# A minibinder against cobalamin adenosyltransferase

A phenylalanine on a loop of cobalamin adenosyltransferase lies at the heart of this binding site, with tyrosines, small nonpolar residues and charged groups around it. We approach it with a three-helix minibinder of 63 residues. All structures and outcomes here come from calculation, and none has been checked by experiment.

Target sequence: MKKTFVKESITDELSLKMIDTAKQKALEIGKPSVIAIVDESGILKAFLRMDGAPLLSVQVAIDKAYTAAGYNLPTHTWYDFIKNDPPLAAGATTGIDRLVIFGGGFPIKINGKTIGGIGVSGGHYTEDMEVAEAALKVIEGE

Starting binder: GLDEFEKELVEIMEKRIEIIRKNYLTPEVEEYLEEIEKYKNDEDYVYDAFNVAASLLAYLRSQ

Backbone model:
């Protein structure tokens, strides 16, 4: 019987590079943000609250990263299911802890494997997505 | 202004705030509620406020 397995997790070096790239994008669009990175198990790995980022963005960024890594889906995917369905929006966010149902969270993937998640909050969720997407380009060798 | 769906999210958020005030109010919880109220009708942050209210209620129920 096999008793253990190997899984890949995001490094602190990549996490910090992604945060720095996200910060530069947030500065470019003028939206001080919170940027959170979790590992493949949803545990917070790296974190930045930019000066001027709203207090409530702290928890939202962390939960975006958690949701994305945990479900292996961008958080905006949930929005597509619940857009224009308030009873579902209420039910899902009541029944599933820390679920974020709008954009700004993405799984971090290498070779099809989720090694972590990133979450951004500091503006409208579409702006949060722009910031997160800029950081994801680091994985592609950008 | 908020669109029609966003207004429905505000209604859900307000029900969650009411439950929290009735069942779990402490000075610390009040600080979180004040932050939620500050942003609940904000075009940029309504989604964030909605999610924070959901997360706060879930946390309080789990204690």

That phenylalanine is the target's F102, and the binder's Y47 and N51 rest against it from the third helix. The binder's first helix lies along target residues Y79 to T94, its second meets L55 and L56, and the loop before its third reaches K31, P54 and G122. Every substitution below is in the binder, and each step is compared with the best design so far.

## The third helix and its neighbors

What does R16H+Y47W+A49V+F50Y do to the starting design? Predicted affinity falls. Originally R16 hydrogen-bonds to the target's A90 backbone, T93 and T94, Y47 fits among Y79, F102 and Y125, F50 leans on T93, and A49 grazes L56. The variant cannot be placed reliably. Enlarging three side chains on one helix may crowd the interface, but we cannot single out a cause.

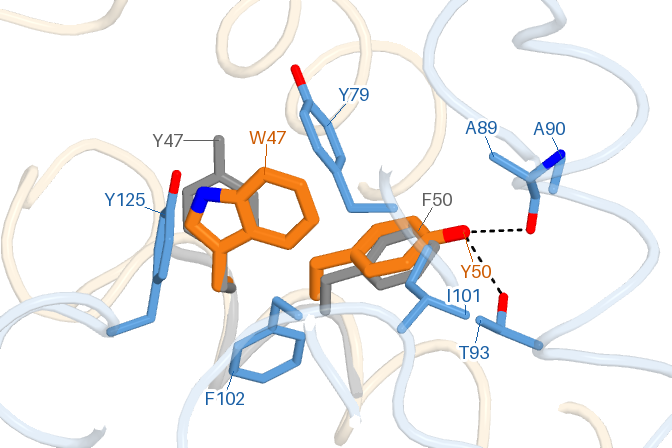
Y47W and F50Y near Y79, T93, F102 and Y125, with old side chains gray, new ones orange and target residues blue. In every panel, a dashed line is a polar contact in that particular model; the description keeps to bonds found in a majority of the models.

How does E8R+D44V+Y45K+A58L compare? It scores far below the start, again without a dependable pose. Valine cannot make D44's salt bridge to the target's K31, and lysine puts a charge where Y45 covered P54, G122 and G123. Either could matter, as could the changes beside the target's P86 (position 8) and D97 (position 58).

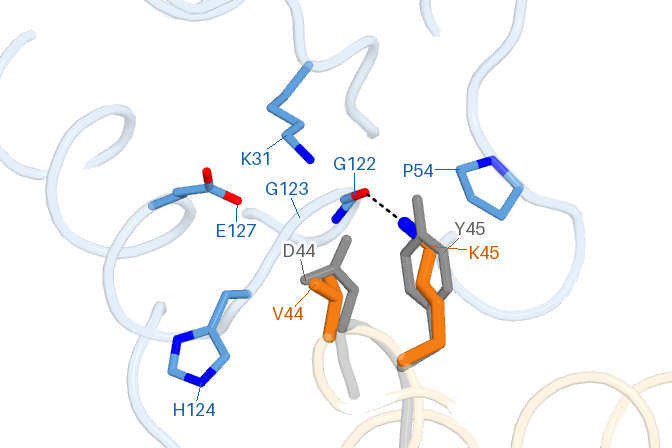
D44V and Y45K, with target residues K31, P54, G122 and G123.

What about F50M+N51D, on the third helix alone? The calculation disfavors it and finds no trustworthy placement. F50 lay against the target's T93, while N51 touched V100 and F102 and hydrogen-bonded to the L99 backbone. Aspartate has no amide to donate a hydrogen bond and brings a charge to a nonpolar patch, a plausible cost, though the methionine may share the blame.

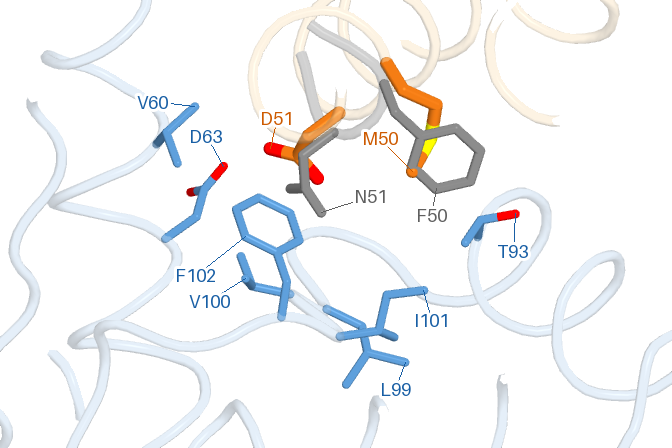
N51D and F50M, with target residues T93, L99, V100 and F102.

Where does E14K+Y45L leave us? Predicted binding is improved, and both substitutions are carried forward. Position 14 has no lasting target contact in either form. L45 keeps the packing on the target's P54 and G122 but gives up G123 and the backbone hydrogen bond. The binder's D44 now lies against G123 and H124, and its D48 switches hydrogen-bond partner from S121 to S57. Leucine may let the loop settle more comfortably, although its effect is not isolated.

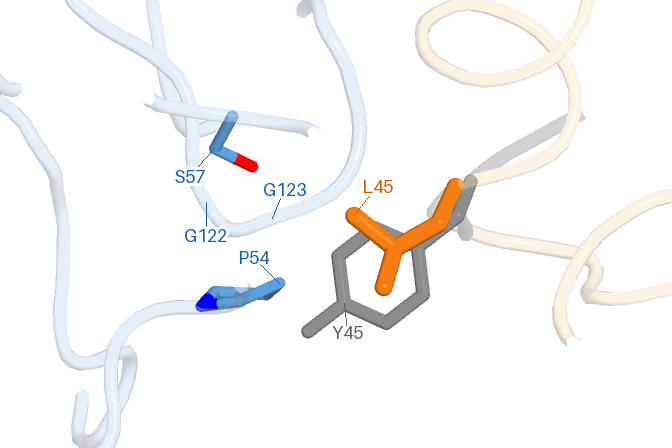
Y45L, with target residues P54, S57, G122 and G123.

And if we make Y47L+D48W? Predicted affinity falls sharply, and the pose becomes uncertain. Y47 had stacked against the target's F102 and Y125, and D48 sat against V60 while hydrogen-bonding to S57. Tryptophan may be too large for that polar niche, and leucine removes an aromatic ring at the same time.

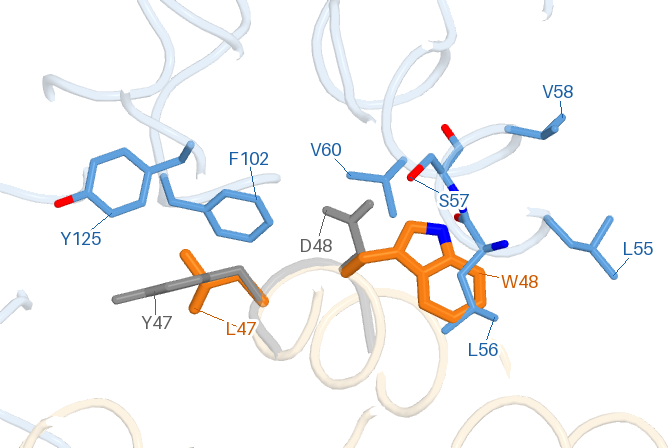
D48W and Y47L laid onto the earlier design's pose, with target residues S57, V60, F102 and Y125.

## The first helix and the core

What follows from L9M+R16S on the first helix? The variant scores below the best design so far. M9 reaches the target's I101, where leucine only brushed A89, but S16 makes none of the arginine's hydrogen bonds. The binder's F5 also slips off K83 and P86, and its E35 off L55. These losses together appear to outweigh the new contact.

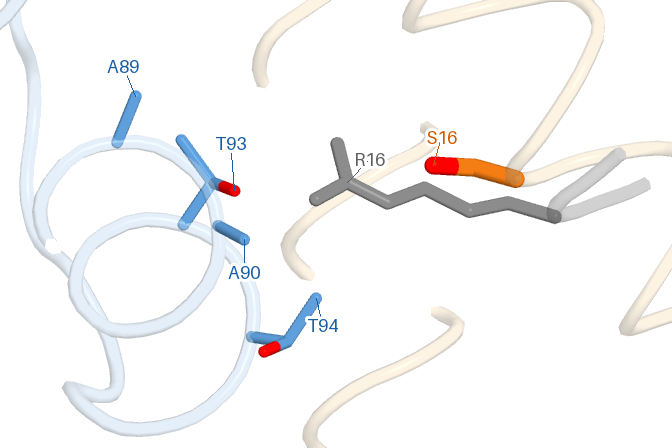
R16S, with target residues A89, A90, T93 and T94.

What does N51Y do by itself? Predicted affinity rises greatly, and the tyrosine stays. Asparagine's bond to the target's L99 backbone goes, as does the bond from the binder's R16 to T94. In exchange, the ring keeps V100 and F102, extends to Q59, D63 and R98, and hydrogen-bonds to D63. It seems to fill space that asparagine left empty while offering a hydroxyl to the carboxylate. That nearby negative charge may also have worked against the earlier aspartate.

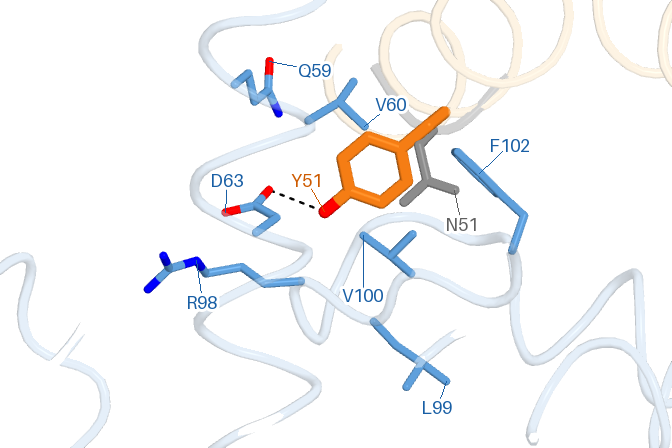
N51Y, with target residues Q59, D63, R98, V100 and F102.

What happens with L45A in the loop? It is predicted to be severely damaging. Leucine covered the target's P54 and G122, and alanine holds no stable contact. With nothing else changed, we can infer that this position needs enough side chain to reach the proline and the exposed glycine backbone.

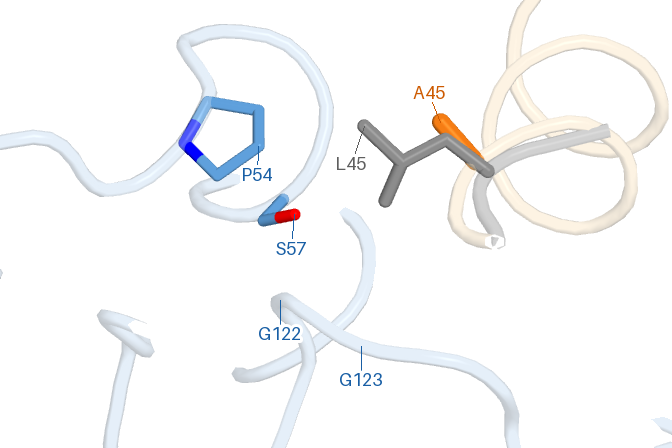
L45A, with target residues P54, G122 and G123.

How does the design respond to F5H+E43Y? Predicted binding is reduced. H5 gains a hydrogen bond to the target's Y79 but loses phenylalanine's packing on K83. Y43 settles on H124, which glutamate hardly reached, and the binder's R16 loses its bond to T93. The smaller, more polar ring at position 5 may cover this surface less well, but the two effects cannot be separated.

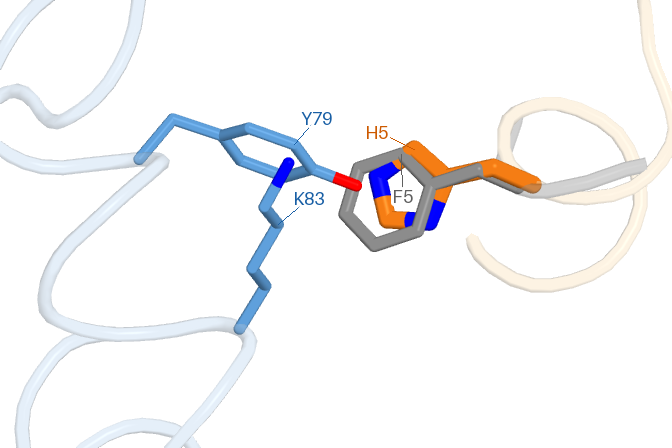
F5H, with target residues Y79 and K83.

## The edge along the target's T93 and D97

What should we expect from R16E+Y59R? The pair is favored by the calculation and joins the best design so far. E16 gives up arginine's hydrogen bonds to the target's T93 and merely grazes T94. The binder's R59 just reaches the target's Q59, where tyrosine had no regular partner. Meanwhile the binder's Y39 gains P54, F50 gains A90, and Y51 trades R98 for T93. A small reseating may explain the gain. Arginine at 16 is evidently dispensable here, so its loss alone may not explain the serine variant.

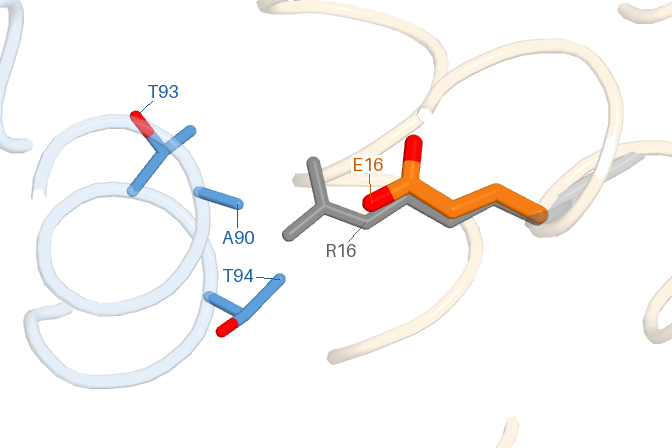
R16E, with target residues A90, T93 and T94.

What comes of M13I+A54G+S55Q+A58G? The set is predicted to be advantageous, and all four are kept. The binder's S55 hydrogen-bonded to the target's Q59; its longer Q55 bonds to the backbone of T93, I96 and R98 and lies against D97. The glycines have only faint contact where the alanines touched T93 and T94, and position 13 stays off the target. Elsewhere, the binder's E6 gains a hydrogen bond to H124. Glutamine's amide suits exposed backbone, and the glycines may let the helix approach, but the credit belongs to the group.

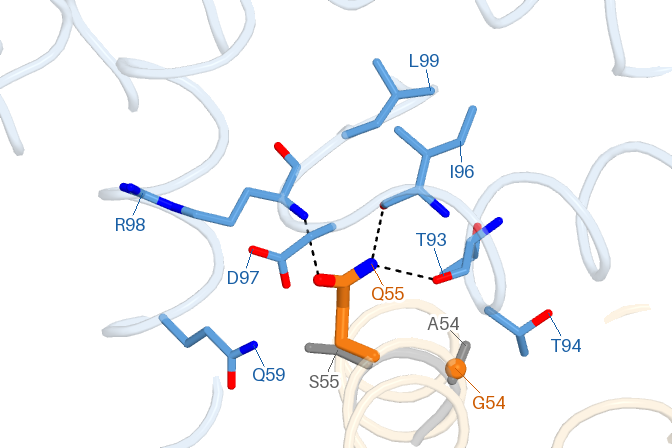
S55Q and A54G, with target residues T93, T94, I96, D97 and R98.

## The loop and the aromatic side chains

How does E43I+L45R+Y47H+V52I fare? It scores below the best design so far. H47 keeps tyrosine's partners, I43 still only skims the target's H124, and I52 extends from L56 to Q59 and V60. R45 keeps P54 and exchanges packing on G122 for a backbone hydrogen bond. However, the binder's Y39 leaves P54, and its D48 leaves L56 and S57 for S121. That rearrangement may be the cost, though the contacts give no clear verdict.

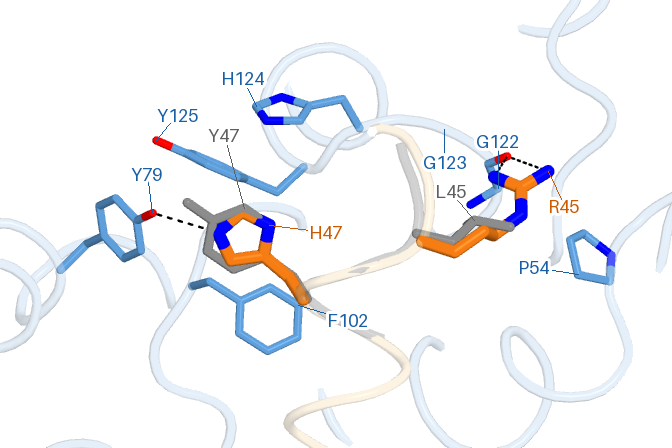
Y47H and L45R, with target residues P54, Y79, F102, G122 and Y125.

What is the effect of E8R+F50A? Predicted affinity falls. Position 8 rests on the target's P86 with either charge. F50 spread over A89, A90 and T93, whereas alanine scarcely reaches T93, and the binder's F5, D48 and Y51 each lose some packing, although Y51 picks up T93. The missing ring is the likelier cause, since these small target residues need a large partner to cover them.

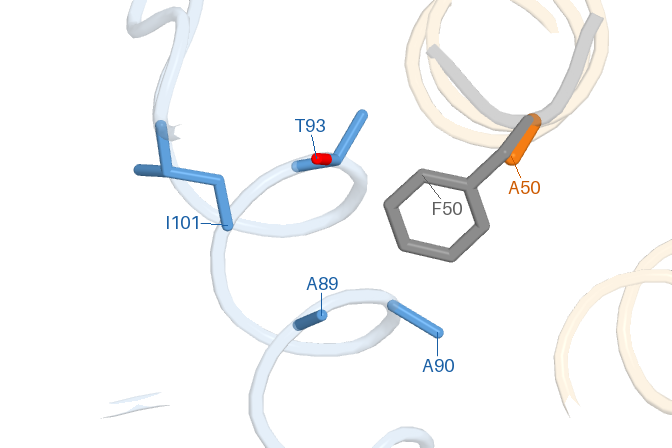
F50A, with target residues A89, A90 and T93.

Now take E35N+E43Y+D44E+Y47I: which way does it go? The calculation disfavors it. N35 keeps the target's L55 but loses L56, and Y43 again meets H124. E44 preserves the K31 salt bridge while shifting from G123 to H124. I47 touches the same aromatic residues as tyrosine but cannot hydrogen-bond to Y79. The binder's E6 and L45 also lose H124 and G122, respectively, so several small losses may be adding up.

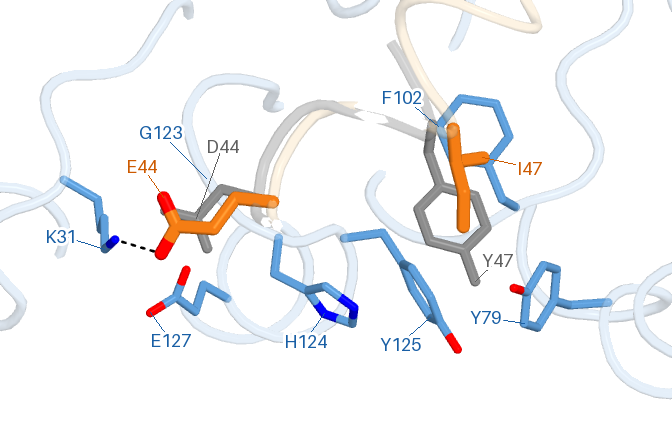
D44E and Y47I, with target residues K31, Y79, F102, H124 and Y125.

## Around the target's L56 and A90

What difference does A49L make? Predicted binding is essentially unchanged, and we keep alanine. Both side chains only brush the target's L56. The binder's D44 gains a backbone hydrogen bond with H124, while its V52 loses L56. Position 49 appears too peripheral for the extra bulk to count.

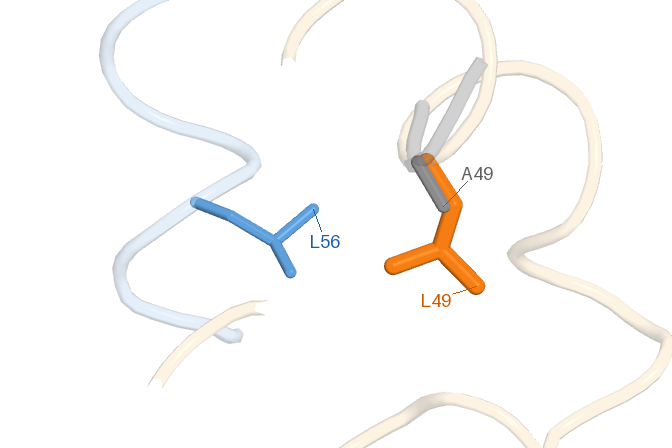
A49L, with target residue L56.

And G54F, further along the same helix? It scores far below the best design so far. Glycine sat lightly beside the target's T93 and T94. Phenylalanine finds A90 and G91, but the binder's Y47 loses packing on Y79, D48 on L56 and F50 on T93. The ring probably props the helix away from the target, at a position that had accommodated both alanine and glycine.

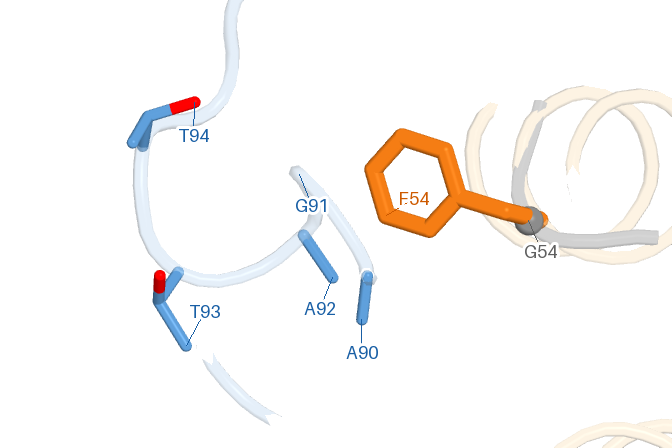
G54F, with target residues A90, G91, T93 and T94.

What does the calculation make of E35V+D48M? Predicted binding is greatly reduced. V35 keeps the target's L55 and L56. M48 touches P54, L56, S57 and V60 but loses aspartate's hydrogen bond to S57, and the binder's L45 comes off G122. Together with the tryptophan variant, this suggests that position 48 prefers a short polar group, even near the target's negative D128. Neither substitution at 48 was tested alone.

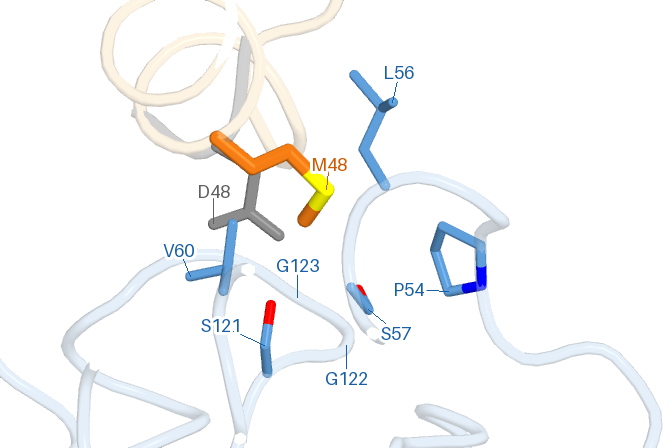
D48M, with target residues P54, L56, S57, V60 and G122.

Where does I12M+Y32M land? It is predicted to be tolerated, with no clear gain, and is not kept. Methionine covers the target's P86 and A90 as isoleucine did, and position 32 loses only a glancing contact with Q59. Either nonpolar chain seems to serve at position 12.

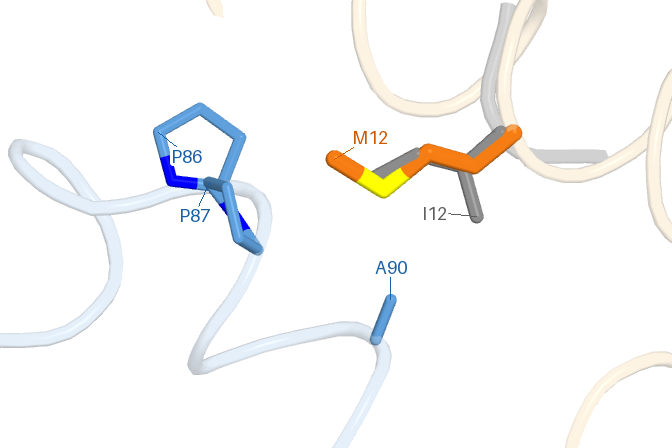
I12M, with target residues P86, P87 and A90.

## What the target asks of a binder

The best design overall carries M13I, E14K, R16E, Y45L, N51Y, A54G, S55Q, A58G and Y59R. It scores far above the start, and its interface is predicted with confidence.

Final binder: GLDEFEKELVEIIKKEIEIIRKNYLTPEVEEYLEEIEKYKNDEDLVYDAFYVAGQLLGRLRSQ

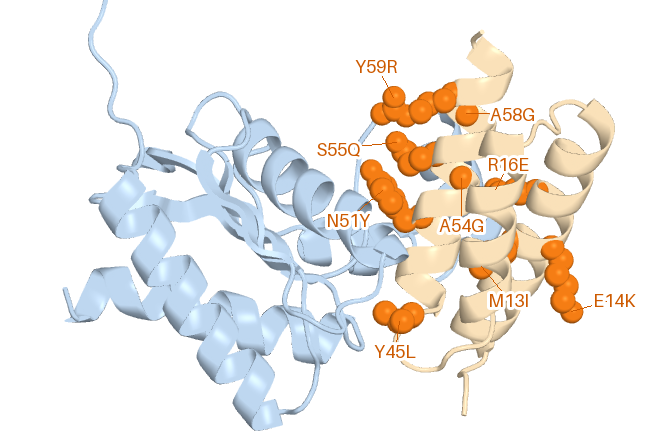
The whole final complex, with the target pale blue, the binder pale orange and side chains that differ from the start as orange spheres.

Single substitutions give the firmest lessons. The predictions favor tyrosine at binder position 51, packed against the target's V100 and F102 and hydrogen-bonded to D63. They favor a side chain of leucine's reach at 45, over P54 and G122, and a very small residue at 54, beside T93 and T94.

Grouped substitutions give more tentative support to the binder's F5 against Y79 and K83, Y47 among Y79, F102 and Y125, and F50 over A89, A90 and T93. The favored polar contacts run from the binder's D48 to S57 and from its Q55 to the backbone of T93, I96 and R98. The final model also has salt bridges from the binder's D44 to K31 and from its R59 to D97. Positions 12 and 49 allow some nonpolar variation.

The predictions argue against trimming 45 to alanine or adding a ring at 54, and less certainly against shrinking 50 or putting a large nonpolar residue at 48. A new contact deserves caution whenever it pulls neighboring side chains off the target.